Client: The target is a bacterial DUF4442 domain-containing protein, possibly just one domain of it: MNRLSKVMRQIERLPSGLQPTVRSFILGKIIRFAGTASCRVETLRPETCVIRLKNRRKVQNHIGSVHAAAMALLAESATGFMTGMTVPDDRILVIRSMELTYLKRASGDMTAVASFSEEQLEYVRNTPKGDITVPVVITDETGTETVKAEMIWAWTPKKK

The starting minibinder is: HHHIIRKSEIEVDVRIRKLPDGSHAATLTVVIEFHDHSDDGDDEVEFEEYVFFLHFTPEGKTRLVLEKRPN

Predicted complex (target, then binder):
Amino acid sequence: MNRLSKVMRQIERLPSGLQPTVRSFILGKIIRFAGTASCRVETLRPETCVIRLKNRRKVQNHIGSVHAAAMALLAESATGFMTGMTVPDDRILVIRSMELTYLKRASGDMTAVASFSEEQLEYVRNTPKGDITVPVVITDETGTETVKAEMIWAWTPKKK
Amino acid sequence: HHHIIRKSEIEVDVRIRKLPDGSHAATLTVVIEFHDHSDDGDDEVEFEEYVFFLHFTPEGKTRLVLEKRPN
Repeated sequence: MNRLSKVMRQIERLPSGLQPTVRSFILGKIIRFAGTASCRVETLRPETCVIRLKNRRKVQNHIGSVHAAAMALLAESATGFMTGMTVPDDRILVIRSMELTYLKRASGDMTAVASFSEEQLEYVRNTPKGDITVPVVITDETGTETVKAEMIWAWTPKKK
Repeated sequence: HHHIIRKSEIEVDVRIRKLPDGSHAATLTVVIEFHDHSDDGDDEVEFEEYVFFLHFTPEGKTRLVLEKRPN
């Protein structure tokens, strides 16, 4: 069990209604950009991460929708936090590639759902140096997949 | 090559007690240690400590107060 997953386990001792608020604050202090955007981490487990991004002025484009860059942050955060639940502590985890295709104008708040299969979890856990395309689905408030995102995370052993 | 890499270590402690009125009080202590590594050999360490004071009722109503401890 890595350090991030141990922290999440401690948070699970709180009432379930408080867990997203506390989790989101802590993660937003580790990844300041996610905290600045007020990303809400609804679920964080090794096999899934759910993040909501409210369509507030600070993350809006000029026409009142969630900014394209904030959508990239949302996808990167969901995939990065989830991958960070499994990558061993003696690795450095970094984003290698982000590719986004904006299919439709998004309406309202947005949600990212990242997920791993058991096979993907075993690969991340047992590969000393590697990369993975992390599955993520991003939907707007209507449930429509308005953006397609490909997030590739890489890990390497820490320098001594 | 001149590079600053920030890495973080985190520790969390949760203490929960039941109050006489059936509600619960919890203290969540979070210590975040930031390590700034420079290629020129100068390492810097910063600490941030947060304490959440949480109160929750049997009905699930919750209140949260956050304090940032001074360094």

What is the site like?

Consultant: It is mostly helical. The binder's strands cover the target's nonpolar Val7, Leu14, Leu18, Val22, Phe25, Ile26 and Ile30, bordered by Arg3, Gln10, Arg13, Lys29 and Arg32. All structures and binding outcomes here are computed, not measured.

Client: Binder Val30, on the second strand, rests against target Ile26. Is the Val30Leu variant affinity-enhancing, affinity-reducing or neutral?

Consultant: Neutral, by prediction. Leucine meets the same residue, so its extra carbon seems to add little. The starting design remains the baseline, meaning the best so far, on which each variant is built.

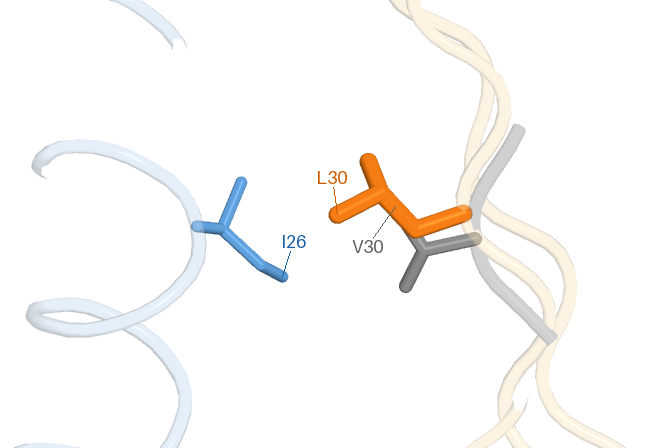
Val30Leu beside target Ile26, with the old side chain gray, the new one orange and target residues blue. In every panel, a dashed line is a polar contact in that particular model; the text follows the consensus of the predictions, so the two can differ.

Client: On the first strand, Ile10 touches target Arg3, Val7 and Ile30, and Val12 touches target Val7 and Gln10. Which way does binding move with Ile10Tyr plus Val12Tyr?

Consultant: Downward: predicted binding deteriorates, and no reliable pose emerges. Two large rings may crowd this strand against the helix, though neither can be blamed alone.

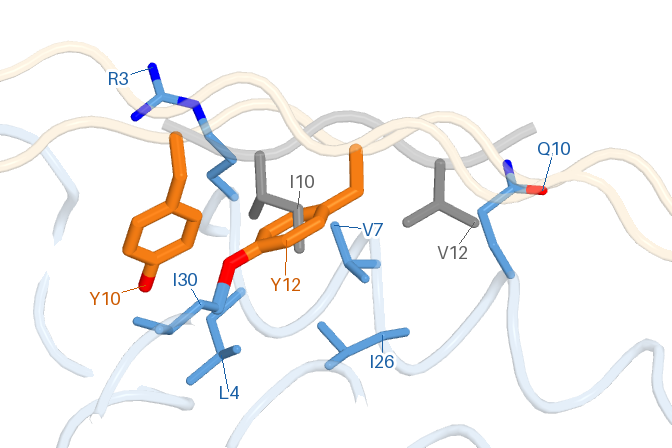
Ile10Tyr and Val12Tyr with target Arg3, Val7, Gln10 and Ile30.

Client: Leu66, on the fourth strand, contacts target Phe25. Does Leu66Lys, together with Ile10Lys, leave binding better or worse than the baseline?

Consultant: Worse, as modelled, with the binder's placement uncertain. Both replacements put positive charge against nonpolar patches of an already basic site, which is probably costly.

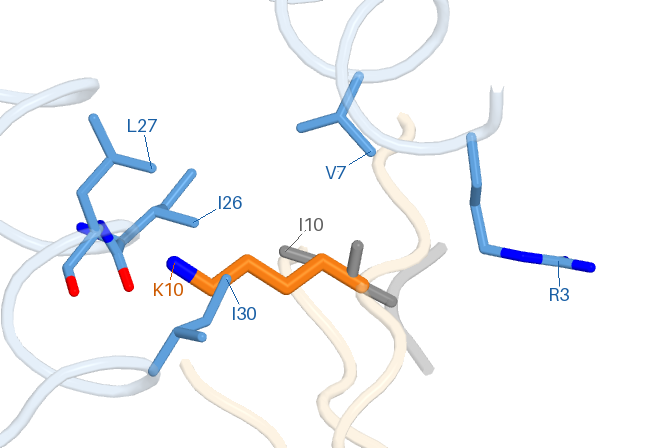
Ile10Lys laid onto the baseline's pose, near target Arg3, Val7 and Ile30.

Client: Phe52, on the third strand, lies against target Val22 and Phe25. Is binding increased, decreased or unchanged by Phe52Asp?

Consultant: Decreased, in the prediction, and there is no dependable pose. Aspartate likely forfeits the ring's packing while bringing a charge that is hard to bury.

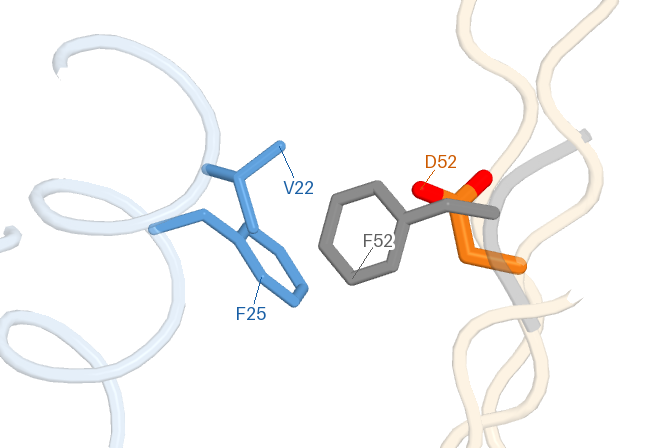
Phe52Asp with target Val22 and Phe25.

Client: How would you classify Val12Glu, at the valine facing target Val7 and Gln10?

Consultant: Predicted to be affinity-reducing. The bound arrangement is unclear, but a longer, charged side chain plausibly fits badly so near the helix.

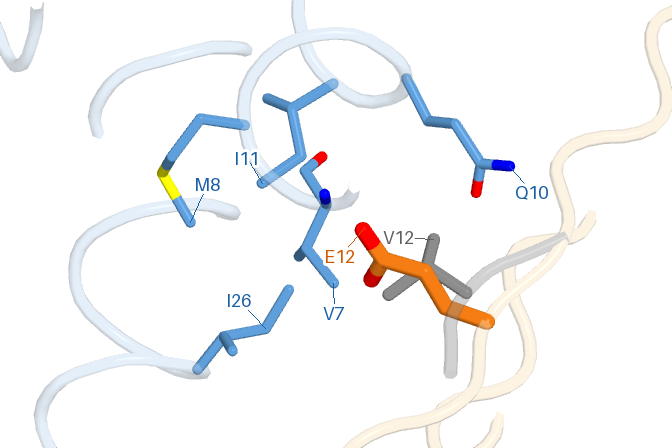
Val12Glu with target Val7, Gln10 and Ile11.

Client: Binder Val14 touches target Gln10 and Arg13, with a backbone hydrogen bond to the latter. Binder Tyr50 lies on target Phe25 and Lys29. What direction does binding take with Val14Gln plus Tyr50Trp?

Consultant: Downward, by computation, without a trustworthy pose. Glutamine's polarity or tryptophan's bulk could be responsible.

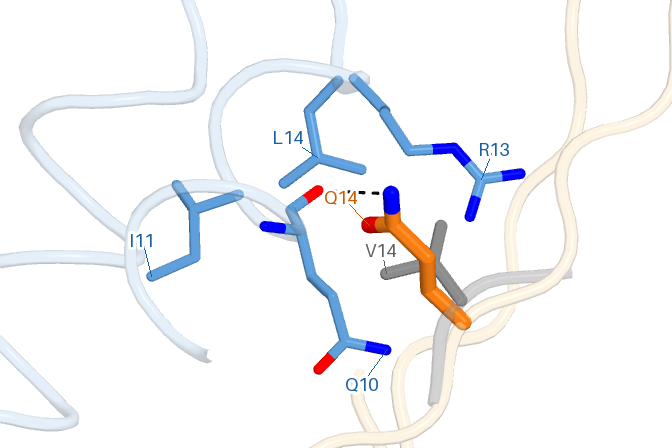
Val14Gln with target Gln10, Arg13 and Leu14.

Client: Is Val14Leu alone, at that same first-strand position, better or worse than the baseline?

Consultant: Far better in predicted binding. The leucine keeps the packing and backbone bond with target Arg13, and trades target Gln10 for target Leu14. Its added reach probably completes a hydrophobic contact. This variant becomes the baseline.

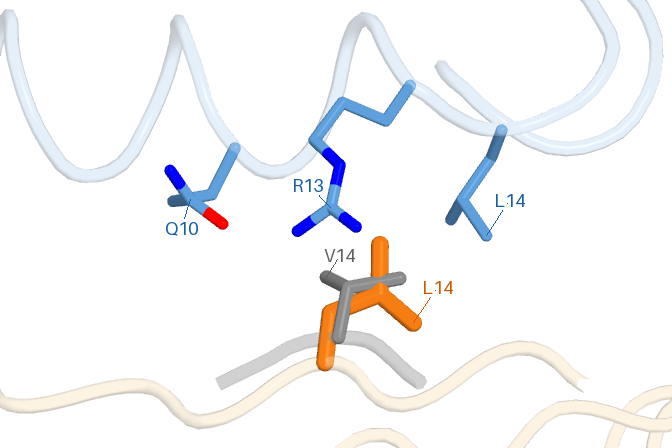
Val14Leu with target Gln10, Arg13 and Leu14.

Client: Binder Ser8 only grazes target Ile30, while Tyr50 covers target Phe25 and Lys29. What is the effect of Ser8Tyr with Tyr50Asn?

Consultant: Expected binding is greatly decreased, and no placement is convincing. Losing the ring against target Phe25 is a plausible cause, but added bulk at binder position 8 may also hurt.

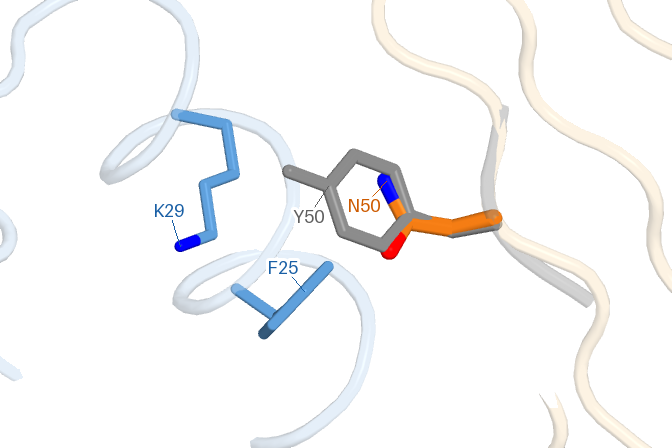
Tyr50Asn laid onto the baseline's pose, beside target Phe25 and Lys29.

Client: Phe34, on the second strand, hardly reaches target Lys29. How does Phe34Tyr classify?

Consultant: Neutral, as computed. Tyrosine hydrogen-bonds to target Arg32 and the backbone of Lys29, and binder Ile10 picks up target Ile26. The new bonds may merely replace bonds to water. Phe34 stays.

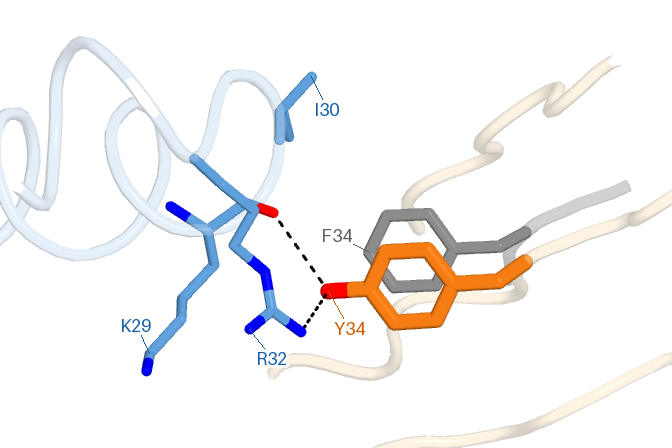
Phe34Tyr with target Lys29, Ile30 and Arg32.

Client: Binder Ile10 now touches target Val7 and Ile30, and Thr62, on the fourth strand, touches target Leu18. Which way does Ile10Met plus Thr62Gln go?

Consultant: Downward in modelled binding. Both keep those partners, and methionine adds target Ile26, so the contacts do not explain the decline.

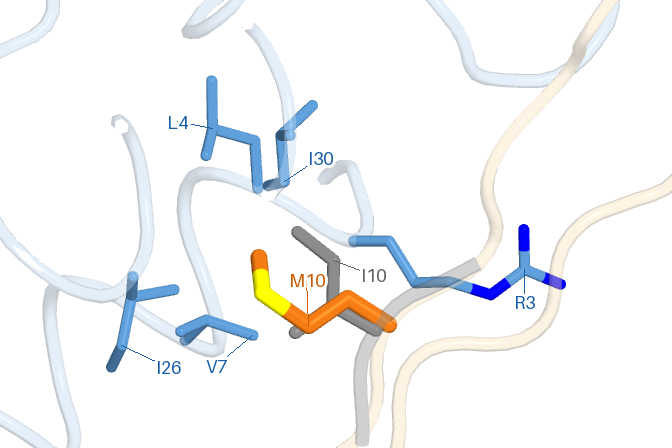
Ile10Met with target Val7, Ile26 and Ile30.

Client: Binder Leu14 meets target Arg13 and Leu14, and binder Val30 meets target Ile26. Is Leu14Val with Val30Ile better or worse?

Consultant: Far worse, by prediction. Valine returns to target Gln10 and loses target Leu14. The new isoleucine adds target Phe25, while binder Ile10 shifts from target Val7 to Ile26. Given the effect of Val14Leu alone, undoing it is probably the main cost.

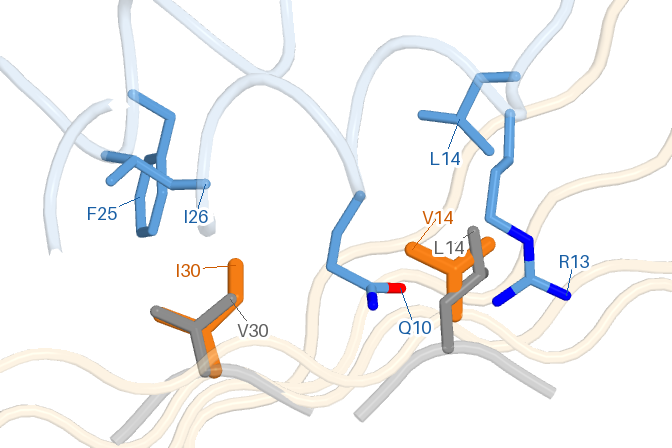
Leu14Val and Val30Ile with target Arg13, Leu14, Phe25 and Ile26.

Client: Glu48, on the third strand, forms a salt bridge with target Arg32. What happens with Glu48Tyr plus Val30Phe, at the valine on target Ile26?

Consultant: Predicted binding is sharply decreased. Tyrosine only brushes target Arg32, phenylalanine touches target Ile26 and Lys29, and binder Val12 loses target Gln10. The missing charge pair, crowding by phenylalanine, or both could account for it.

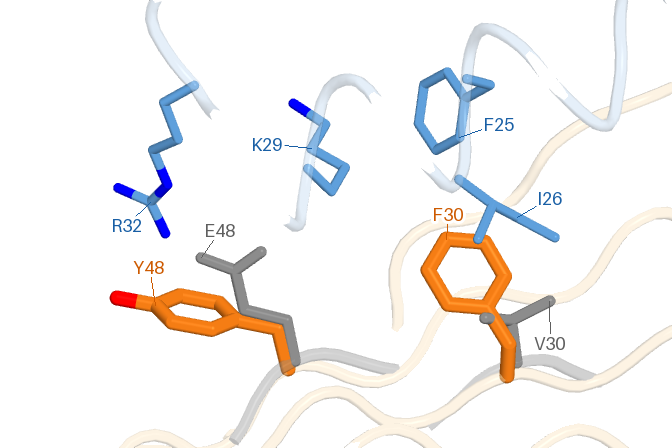
Val30Phe and Glu48Tyr with target Ile26, Lys29 and Arg32.

Client: Binder Phe56 sits on Pro15 in a target loop, and Leu66 on target Phe25. How would you classify Phe56His with Leu66Ile?

Consultant: Affinity-reducing, as modelled. Both contacts persist and binder Phe52 gains target Ile26, but binder Leu14 loses its backbone bond to target Arg13, and binder Ile32 leaves target Lys29. Histidine may be too polar here, though its effect is not isolated.

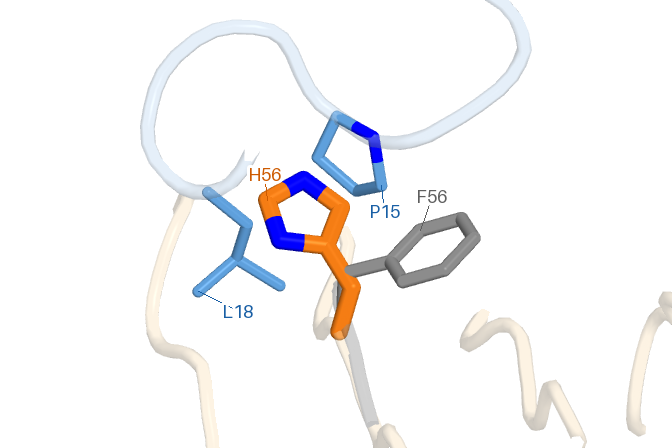
Phe56His with target Pro15 and Leu18.

Client: On the first strand, Lys7 scarcely contacts target Lys158, and Val12 still faces target Val7 and Gln10. Where does Lys7Thr plus Val12Ala take binding?

Consultant: Upward: predicted binding improves. Threonine settles against target Lys158. Alanine keeps target Val7, and both it and binder Leu14 gain backbone hydrogen bonds to target Gln10. Binder Glu9 gains packing against target Arg3, while Ile10 trades target Ile30 for Leu4. Alanine may let the strand approach more closely, and threonine may relieve repulsion between lysines. Both enter the baseline.

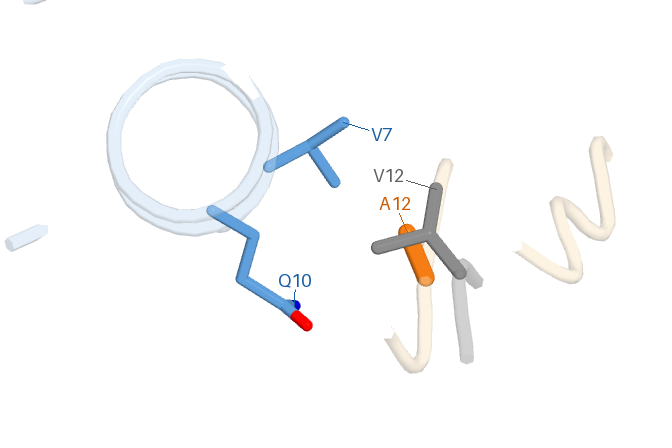
Val12Ala with target Val7 and Gln10.

Client: Binder Ser8 still only skims target Ile30. Is Ser8Val better or worse?

Consultant: Better, by prediction. Valine makes a fuller contact with that isoleucine, probably because a compact nonpolar group suits it more than a hydroxyl. Binder Ile10 loses target Leu4, and binder Leu14 its backbone bond to target Arg13, but the replacement carries forward.

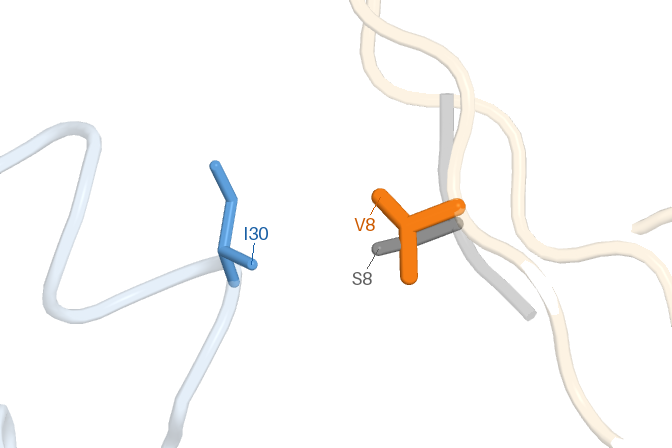
Ser8Val with target Ile30.

Client: With Phe56 on target Pro15 and Leu66 on target Phe25, is binding increased, decreased or unchanged by Phe56Trp plus Leu66Val?

Consultant: Increased, as computed. Tryptophan spans target Leu14 and Pro15, while valine retains target Phe25. The broader ring may supply the gain, but the two replacements are not separated. Both are kept.

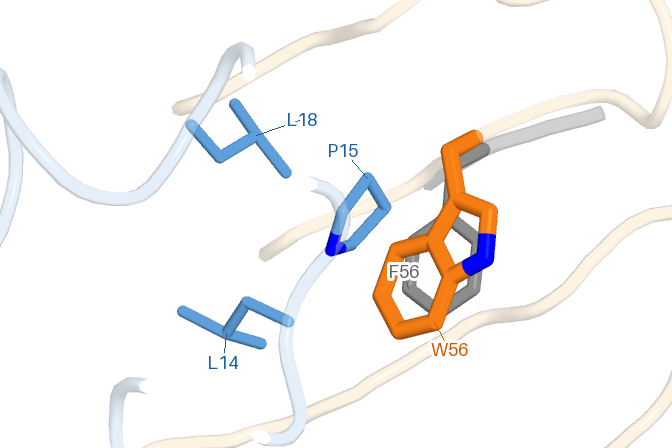
Phe56Trp with target Leu14, Pro15 and Leu18.

Client: Which design ranks best overall?

Consultant: The one carrying Lys7Thr, Ser8Val, Val12Ala, Val14Leu, Phe56Trp and Leu66Val. It is predicted to bind far better than the start, with a confidently modelled interface: HHHIIRTVEIEADLRIRKLPDGSHAATLTVVIEFHDHSDDGDDEVEFEEYVFFLHWTPEGKTRLVVEKRPN

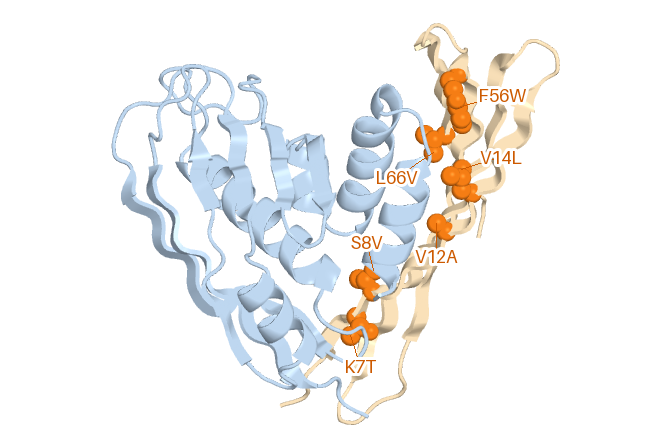
The whole final complex, with the target pale blue, the binder pale orange and side chains that differ from the start as orange spheres.

Client: What does this target want from a binder?

Consultant: The predictions favor a largely nonpolar sheet face with carefully sized side chains. On the first strand, that means leucine at 14 reaching target Leu14, valine at 8 against target Ile30, isoleucine at 10, and alanine at 12 together with threonine at 7.

On the third strand, they favor aromatics at 50 and 52 over target Phe25, tryptophan at 56 by target Pro15, and glutamate at 48 opposite target Arg32. Valine suffices at binder positions 30 and 66.

They disfavor acidic residues at 12 and 52. Paired replacements also caution, less certainly, against lysines at 10 and 66, tyrosines along the first strand, and giving up the ring at 50 or the salt bridge at 48. Extra contacts alone do not guarantee better predicted binding.